Mutating a nanobody against a Streptomyces anti-sigma factor antagonist

The target is an anti-sigma factor antagonist from Streptomyces: MTPPANPHARTRSSGRFTVVEVTGEIDLATADLLAEHLDAASRRETPDVLVDLRRVEFFDCSGLRALCRAEERARRGGGRLRLVVEGRAVRRLLVAARLTDRFPPLAEIPGEEPEFEE

The starting nanobody, numbered sequentially rather than by an antibody scheme: QVQLQESGGGVVGPGGSLRLACAFSGRTSNIRLIAWFRQTPGEERDFVAAISAIGGDTSYGDFVEGRFTITRDNAKNTVNLQMNFLKPEDTADYYCAAFTIDPDGDADFYWGQGTQVTVSS

Predicted complex (target, then binder):
């Protein structure tokens, strides 16, 4: 069951992937809004979840906790959860937490063409 | 479980400096990051800085750049936040937090009780 979009999270399909798009600031006050979508996406049968962090404005350890919980749930369900990341802030946090093996970042959603800017 | 205790808060004039310390104990092998957050009355808690439990990787909130430095003393199981060029806007309760991942991969937070920093004009 997919929760309705909120100011920080929106879930959509992309082929076989469940894509959770994250926006705005993810901190202690807002991490539960992200977690709601991550929990729903990771509970699917054999989930294949992509968390799109390319447009997030801020992300801290509370966001990492939500990602770790959802990744574990996806893995226990026979699936996986991966991240789509651009920029240095989220990458630095993953390195500092020693999570790059668990969450090797992708530059884009597989099978989607980047929208050509104008 | 991890226990955290902050110290070093106080009152200082604008442009002054303070050094906060966070002592951590307990199951410290599960700690991945030690971080500082702050909270002002009526506002959300803001990320200040984080440092890896192993190595020297650091991260800072955008508003902090250049003025604060987070460091770790492995021998004492402490993390310090050196705060320079303090402004009235830096007035807040400052909290130390430990981000942990246990061997099963479960992530959690542990918090200290906070220490007050007041920058009076």
């Amino acid at each position: 069951m997919t929760p309705p979009a909120n100011p920080h999270a929106r879930t959509r399909s992309s082929g076989r992937f469940t894509v959770v798009e994250v926006t705005g600031e993810i901190d202690l006050a807002t991490a539960d809004l992200l977690a709601e979508h991550l929990d729903a996406a990771s509970r699917r049968e054999t989930p294949d979840v992509l968390v799109d962090l390319r447009r997030v404005e801020f992300f801290d350890c509370s966001g990492l906790r939500a990602l770790c919980r959802a990744e574990e749930r996806a893995r226990r369900g026979g699936g996986r959860l991966r991240l789509v990341v651009e920029g240095r802030a989220v990458r630095r946090l993953l390195v500092a937490a020693r999570l790059t093996d668990r969450f090797p970042p992708l530059a884009e959603i597989p099978g989607e063409e980047p929208e050509f800017e104008e | 479980q991890v226990q955290l205790q902050e110290s070093g808060g106080g009152v200082v004039g604008p442009g002054g400096s303070l050094r906060l310390a966070c002592a951590f104990s307990g199951r410290t092998s599960n700690i991945r990051l030690i971080a500082w957050f702050r909270q002002t009355p009526g506002e959300e808690r803001d990320f200040v800085a984080a440092i890896s439990a192993i190595g020297g990787d650091t991260s800072y909130g955008d508003f902090v750049e250049g003025r604060f430095t987070i460091t770790r003393d492995n021998a004492k199981n402490t993390v310090n936040l050196q705060m320079n060029f303090l402004k009235p806007e830096d007035t807040a309760d400052y909290y130390c937090a430990a981000f942990t991942i246990d061997p099963d991969g479960d992530a959690d937070f542990y918090w200290g009780q906070g220490t007050q920093v007041t920058v009076s004009s």

All structures and binding outcomes here are computer predictions, not measurements.

What does D57->E do? The nanobody's D57, in CDR2, rests against the target's A96. Result: predicted affinity is lower. E57 touches the target's V95 instead, and the nanobody's S52 also leaves A96. Its framework residue E44 moves off the target's A29 and toward the acidic E25 and D27, so a shifted pose with some charge repulsion may be responsible.

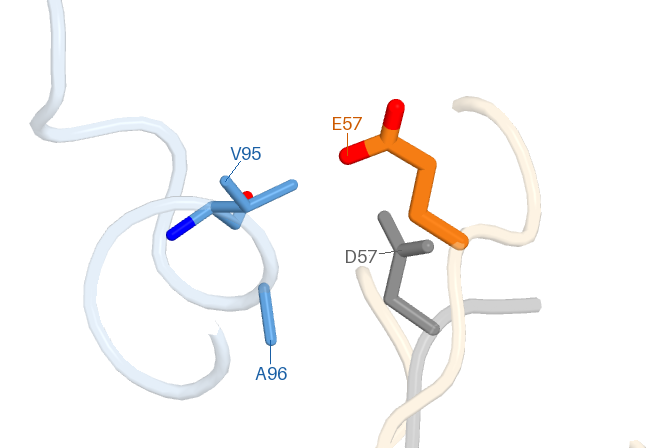
D57->E near the target's V95 and A96, with the old side chain gray, the new one orange and target residues blue. The close-ups each come from a single predicted structure, whose polar contacts are dashed; the description keeps to bonds found in a majority of the models.

How do R32->Y, S52->G, D104->V and A107->S fare together? R32, in CDR1, hydrogen-bonds to the target's backbone at A97 and R98, and S52 touches A96. In CDR3, D104 grazes the target's E72, while A107 lies against R65 and C68. Result: the variant ranks far lower. It has no reliable pose, and the loss cannot be assigned to one mutation.

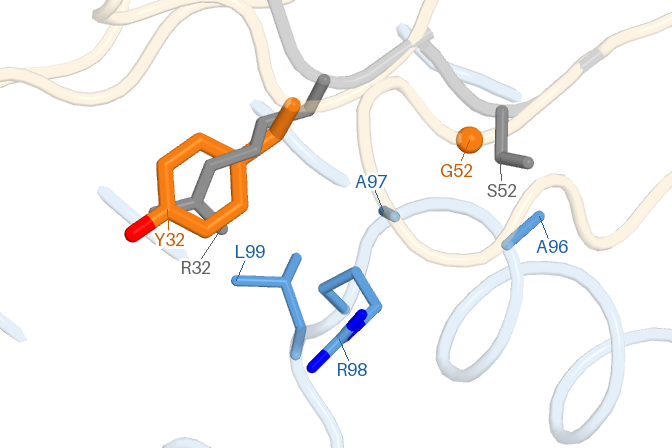
R32->Y and S52->G beside target residues A96 to L99.

What about G105->L? This CDR3 glycine makes a backbone hydrogen bond to the target's R102. Result: the mutation is predicted to be strongly deleterious. Yet that bond survives, and the nanobody's A107 and D108 gain a backbone hydrogen bond and a salt bridge, respectively, to the target's R69. The contacts do not explain the drop.

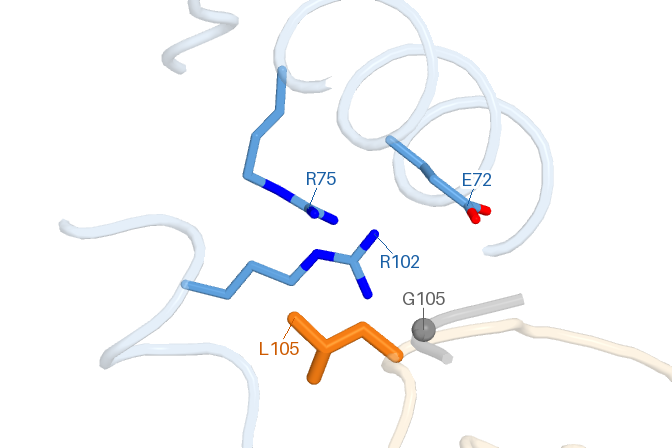
G105->L with the target's E72, R75 and R102.

How does L33->V compare? L33, in CDR1, sits against the target's A96 and A97. Result: it is far inferior by the score, and the model cannot place the nanobody with confidence. Alanines offer only small methyl groups to pack against, and the shorter valine may fail to reach them.

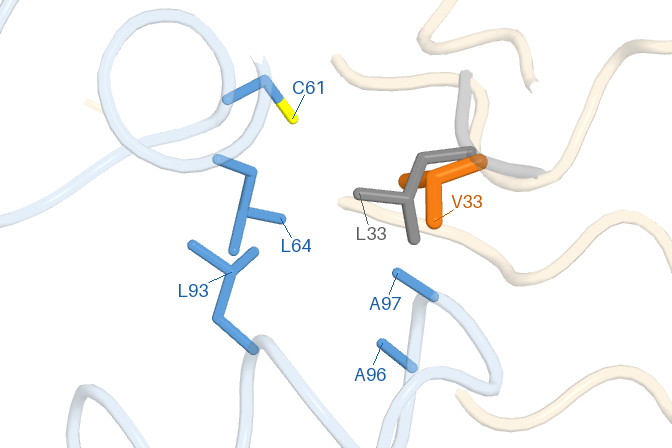
L33->V among the target's C61, L64, L93, A96 and A97.

What happens with I54->E, G55->Y, F99->Q and D108->Y? In CDR2, I54 leans on the target's R98, and G55 has no lasting contact. In CDR3, F99 covers the target's C61, L64, R65 and A97, and D108 forms a salt bridge with R65. Result: predicted affinity is much lower, with no dependable pose. Putting a polar amide on a largely hydrophobic patch is one plausible cause, though it is not tested alone.

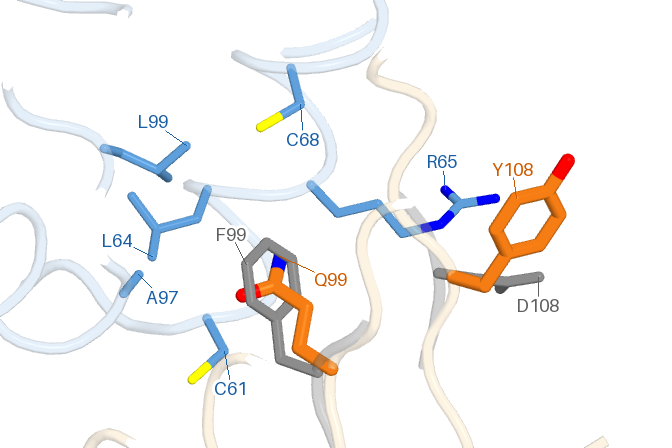
F99->Q and D108->Y, overlaid on the earlier pose, near the target's C61, L64, R65 and C68.

What is the effect of F109->L? The ring of F109, in CDR3, lies on the target's C61, S62 and R65. Result: the mutation is predicted to be beneficial, and this variant becomes the current lead. L109 keeps only the R65 contact, but the nanobody's F37 now reaches C61, while A107 and D108 engage the target's R69. The smaller side chain may let its neighbors settle closer, although the same R69 contacts did not rescue G105->L.

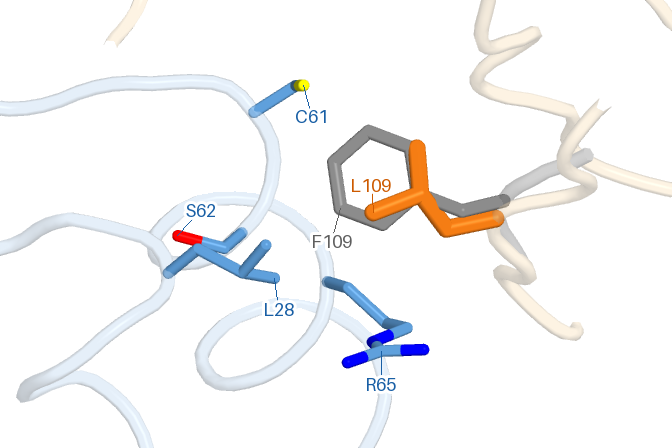
F109->L beside the target's L28, C61, S62 and R65.

Where do S29->D, I34->V, A53->W and L109->F leave the design? The first three positions, in CDR1 and CDR2, make no consistent target contact, while L109 touches the target's R65. Result: the variant ranks well below the current lead. F109 regains its original contacts, and the other three still make none. Undoing F109->L probably contributes, but indirect effects on the loops may too.

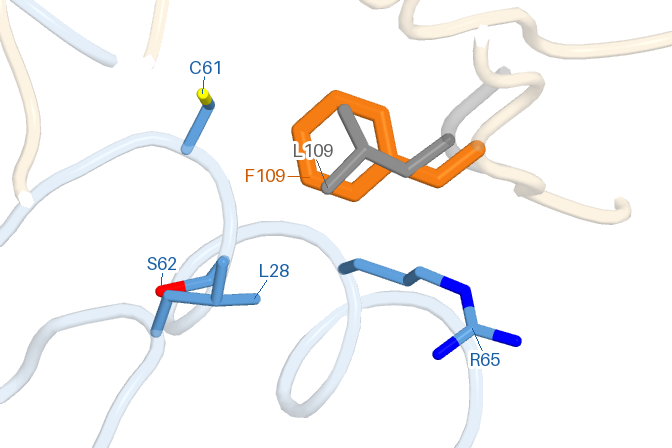
L109->F with the target's L28, C61, S62 and R65.

And A53->I by itself? A53, in CDR2, has no regular partner on the target. Result: it is predicted to be neutral and is not carried forward. I53 finds no partner either, which probably explains the tolerance. The nanobody's R32 moves away from the target's like-charged R98, without evident benefit.

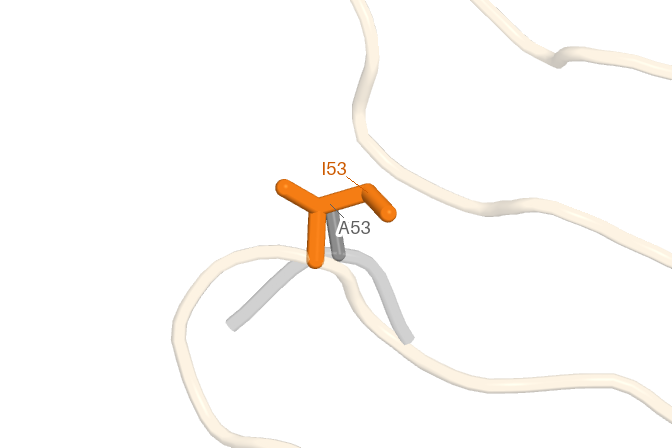
A53->I, with no target residue near enough to draw.

What comes of D57->N, F99->L, I101->L and L109->F? D57 touches the target's A96, F99 its C61, L64 and R65, I101 its L99, and L109 its R65. Result: predicted affinity falls sharply, and the pose becomes uncertain. All three CDR3 replacements remain hydrophobic, which suggests that shape matters too, though no single mutation can be blamed.

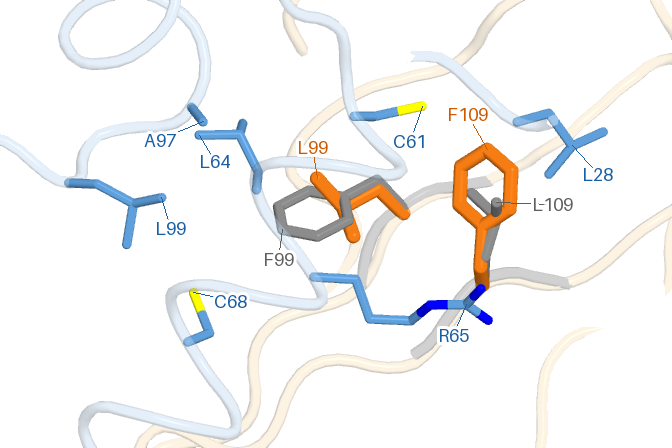
L109->F and F99->L, overlaid on the earlier pose, near the target's C61, L64, R65 and A97.

How does R32->T perform? The nanobody's R32 packs against the target's A97 and hydrogen-bonds to the backbone of A97 and R98, while lying near R98's positive charge. Result: the variant is markedly inferior by the score. T32 retains the packing and removes the charge repulsion, but loses the hydrogen bonds. Threonine is probably too short to make them.

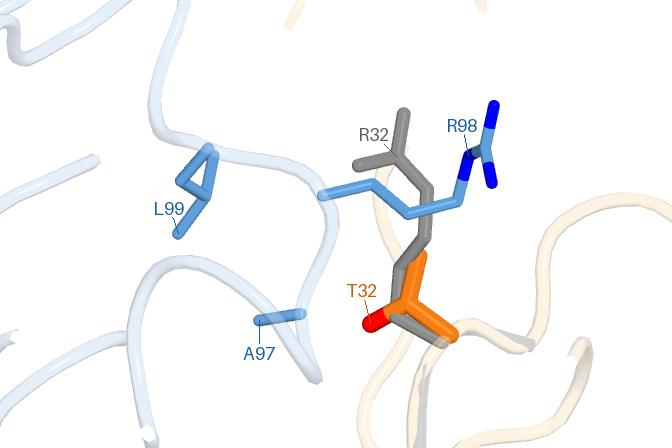
R32->T next to the target's A97, R98 and L99.

What about R32->E? This puts a negative charge where arginine bonds to the target's backbone at A97 and R98. Result: it is predicted to be strongly deleterious. E32 still touches A97 and forms a salt bridge with R98, and the nanobody's F47 picks up the target's D60, but the backbone bonds are gone. Taken with R32->T, this suggests that arginine's long reach and hydrogen-bond donors matter more here than matching charges.

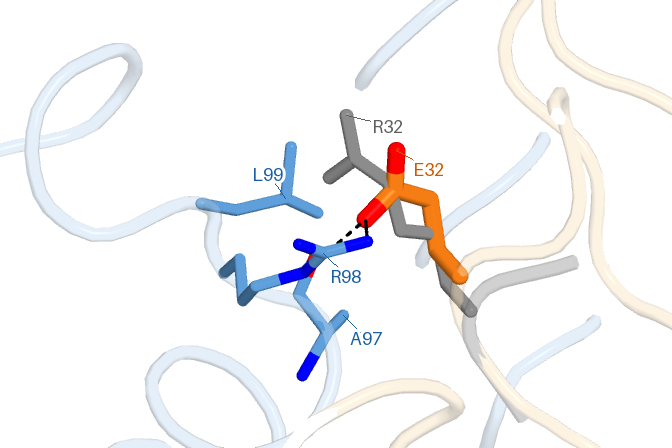
R32->E next to the target's A97, R98 and L99.

How does CDR3 respond to F99->Q, I101->V, D104->E and G105->A? F99 covers the target's C61, L64 and R65, I101 meets its L99, D104 brushes E72, and G105 bonds to R102 through the backbone. Result: the variant ranks much lower, and no trustworthy pose emerges. Reduced hydrophobic packing at nanobody positions 99 and 101 is a possible cause, inseparable here from the other changes.

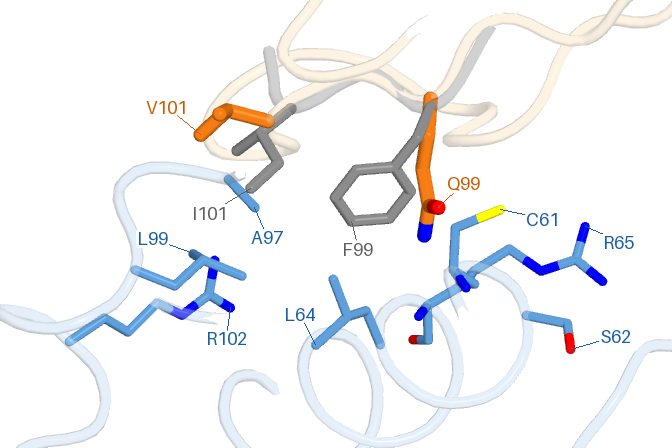
F99->Q and I101->V, overlaid on the earlier pose, near the target's C61, L64, A97 and L99.

What do R32->L, I34->M, I54->K and L109->Q do? R32 bonds to the target's backbone at A97 and R98, I34 has no stable contact, I54 rests on R98, and L109 on R65. Result: predicted affinity is far lower, with the pose unresolved. Leucine's side chain cannot donate hydrogen bonds, and lysine would bring positive charge toward the target's R98. Either could contribute.

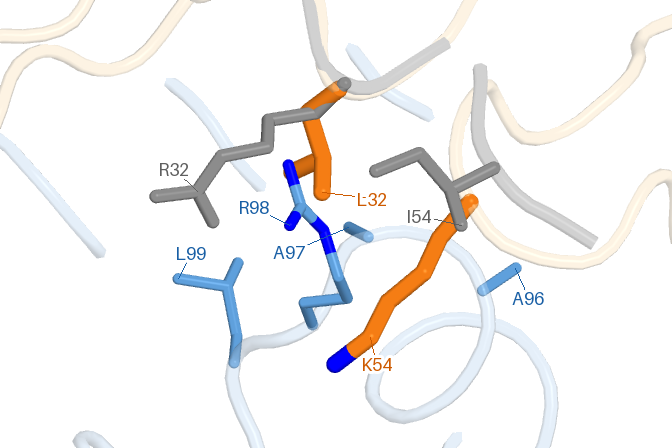
R32->L and I54->K, overlaid on the earlier pose, beside target residues A96 to L99.

How about I31->V, F99->H, D106->R and D108->G? I31, in CDR1, skims the target's R98, and F99 sits on C61, L64 and R65. The acidic D106 lies near the target's E72, and D108 pairs with R69. Result: the set is predicted to be highly deleterious, and yields no convincing pose. A more polar ring at position 99 and the loss of D108's charge may outweigh any relief of repulsion near E72.

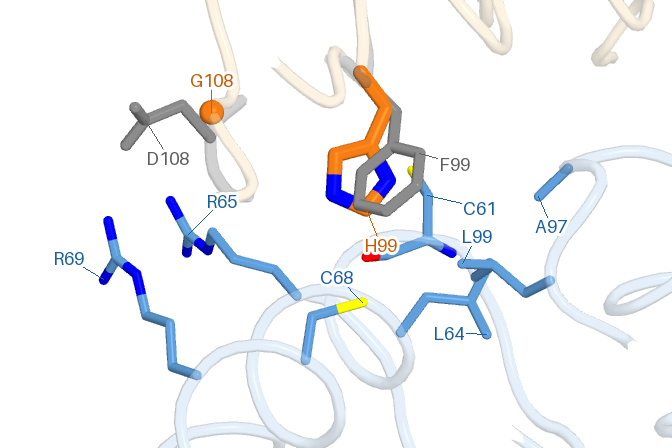
F99->H and D108->G, overlaid on the earlier pose, near the target's C61, L64, R65 and R69.

What follows from I54->E, D57->E, G105->L and D106->Y? I54 lies against the target's R98, D57 touches A96, G105 has its backbone bond to R102, and D106 is close to the like-charged E72. Result: the variant is superior by the score and becomes the current lead, with all four mutations kept. E54 adds a salt bridge to its packing against R98. Y106 removes an acid from beside E72, and both stacks against R69 and hydrogen-bonds to it. E57 and L105 preserve the old contacts.

The new arginine interactions are plausible sources of the gain, but neither is isolated. D57->E and G105->L each ranked lower alone on the starting design, so they are either offset here or behave differently in this context.

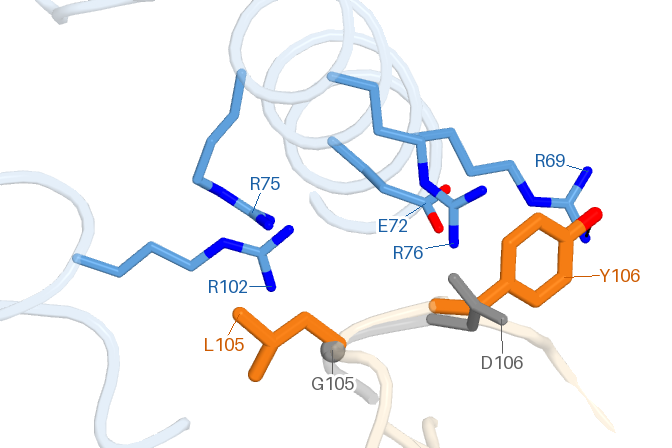
D106->Y and G105->L with the target's R69, E72, R75 and R102.

What is the effect of E54->N, F99->G, D104->Y and L109->M? E54 pairs with the target's R98, F99 covers C61, L64 and R65, and D104 only just reaches E72. L109 now touches the target's C61, S62 and R65. Result: the variant ranks far below the current lead and cannot be positioned reliably. Losing both a salt bridge and the F99 ring could explain this, though their shares are unknown.

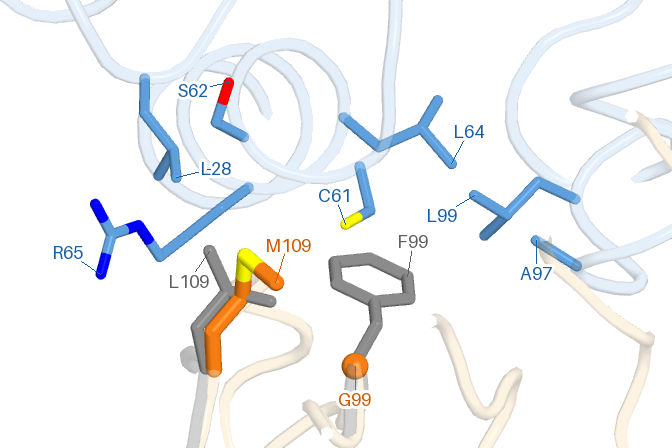
L109->M and F99->G, overlaid on the earlier pose, near the target's C61, S62, L64 and R65.

The best design overall carries I54->E, D57->E, G105->L, D106->Y and F109->L. Its predicted affinity is much higher than that of the starting nanobody, and its interface is modelled with confidence.

Its sequence is: QVQLQESGGGVVGPGGSLRLACAFSGRTSNIRLIAWFRQTPGEERDFVAAISAEGGETSYGDFVEGRFTITRDNAKNTVNLQMNFLKPEDTADYYCAAFTIDPDLYADLYWGQGTQVTVSS

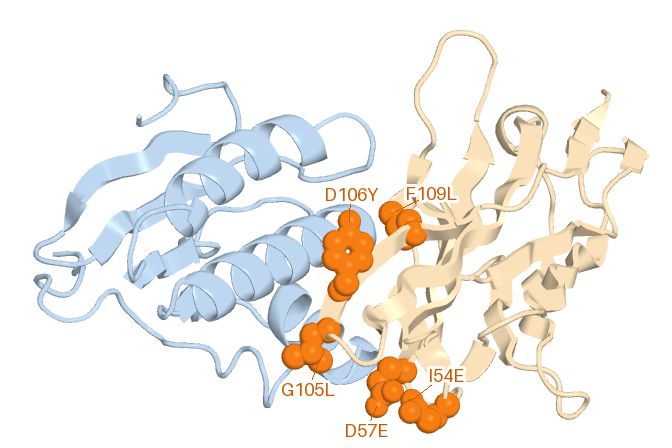
The final complex, with the target pale blue, the nanobody pale orange and side chains that differ from the start as orange spheres.

So what does this target want? Around its A96, A97 and R98, the predictions favor a long hydrogen-bond donor, arginine, at nanobody position 32 and leucine at 33. Single mutations support both choices. On the target's helical patch around C61, L64 and R65, they favor leucine over phenylalanine at nanobody position 109 and appear to favor keeping F99. Every variant that replaces F99 loses its reliable pose, although each has other mutations too.

The target's arginines seem to suit acidic or aromatic partners: the nanobody's E54 for R98, D108 for R65 and R69, and Y106 for R69. That evidence comes from combined mutations. The nanobody's I101 covers the target's L99, and its framework residues F37, R45, F47 and W111 add packing around L28, F58 and C61, though the framework is never varied.

The predictions argue against shortening L33, against trading R32's backbone bonds for a salt bridge and, more tentatively, against smaller or more polar residues in place of F99. They also favor judging E57 and L105 in context, since each is predicted to be deleterious alone and yet both are part of the top-ranked design.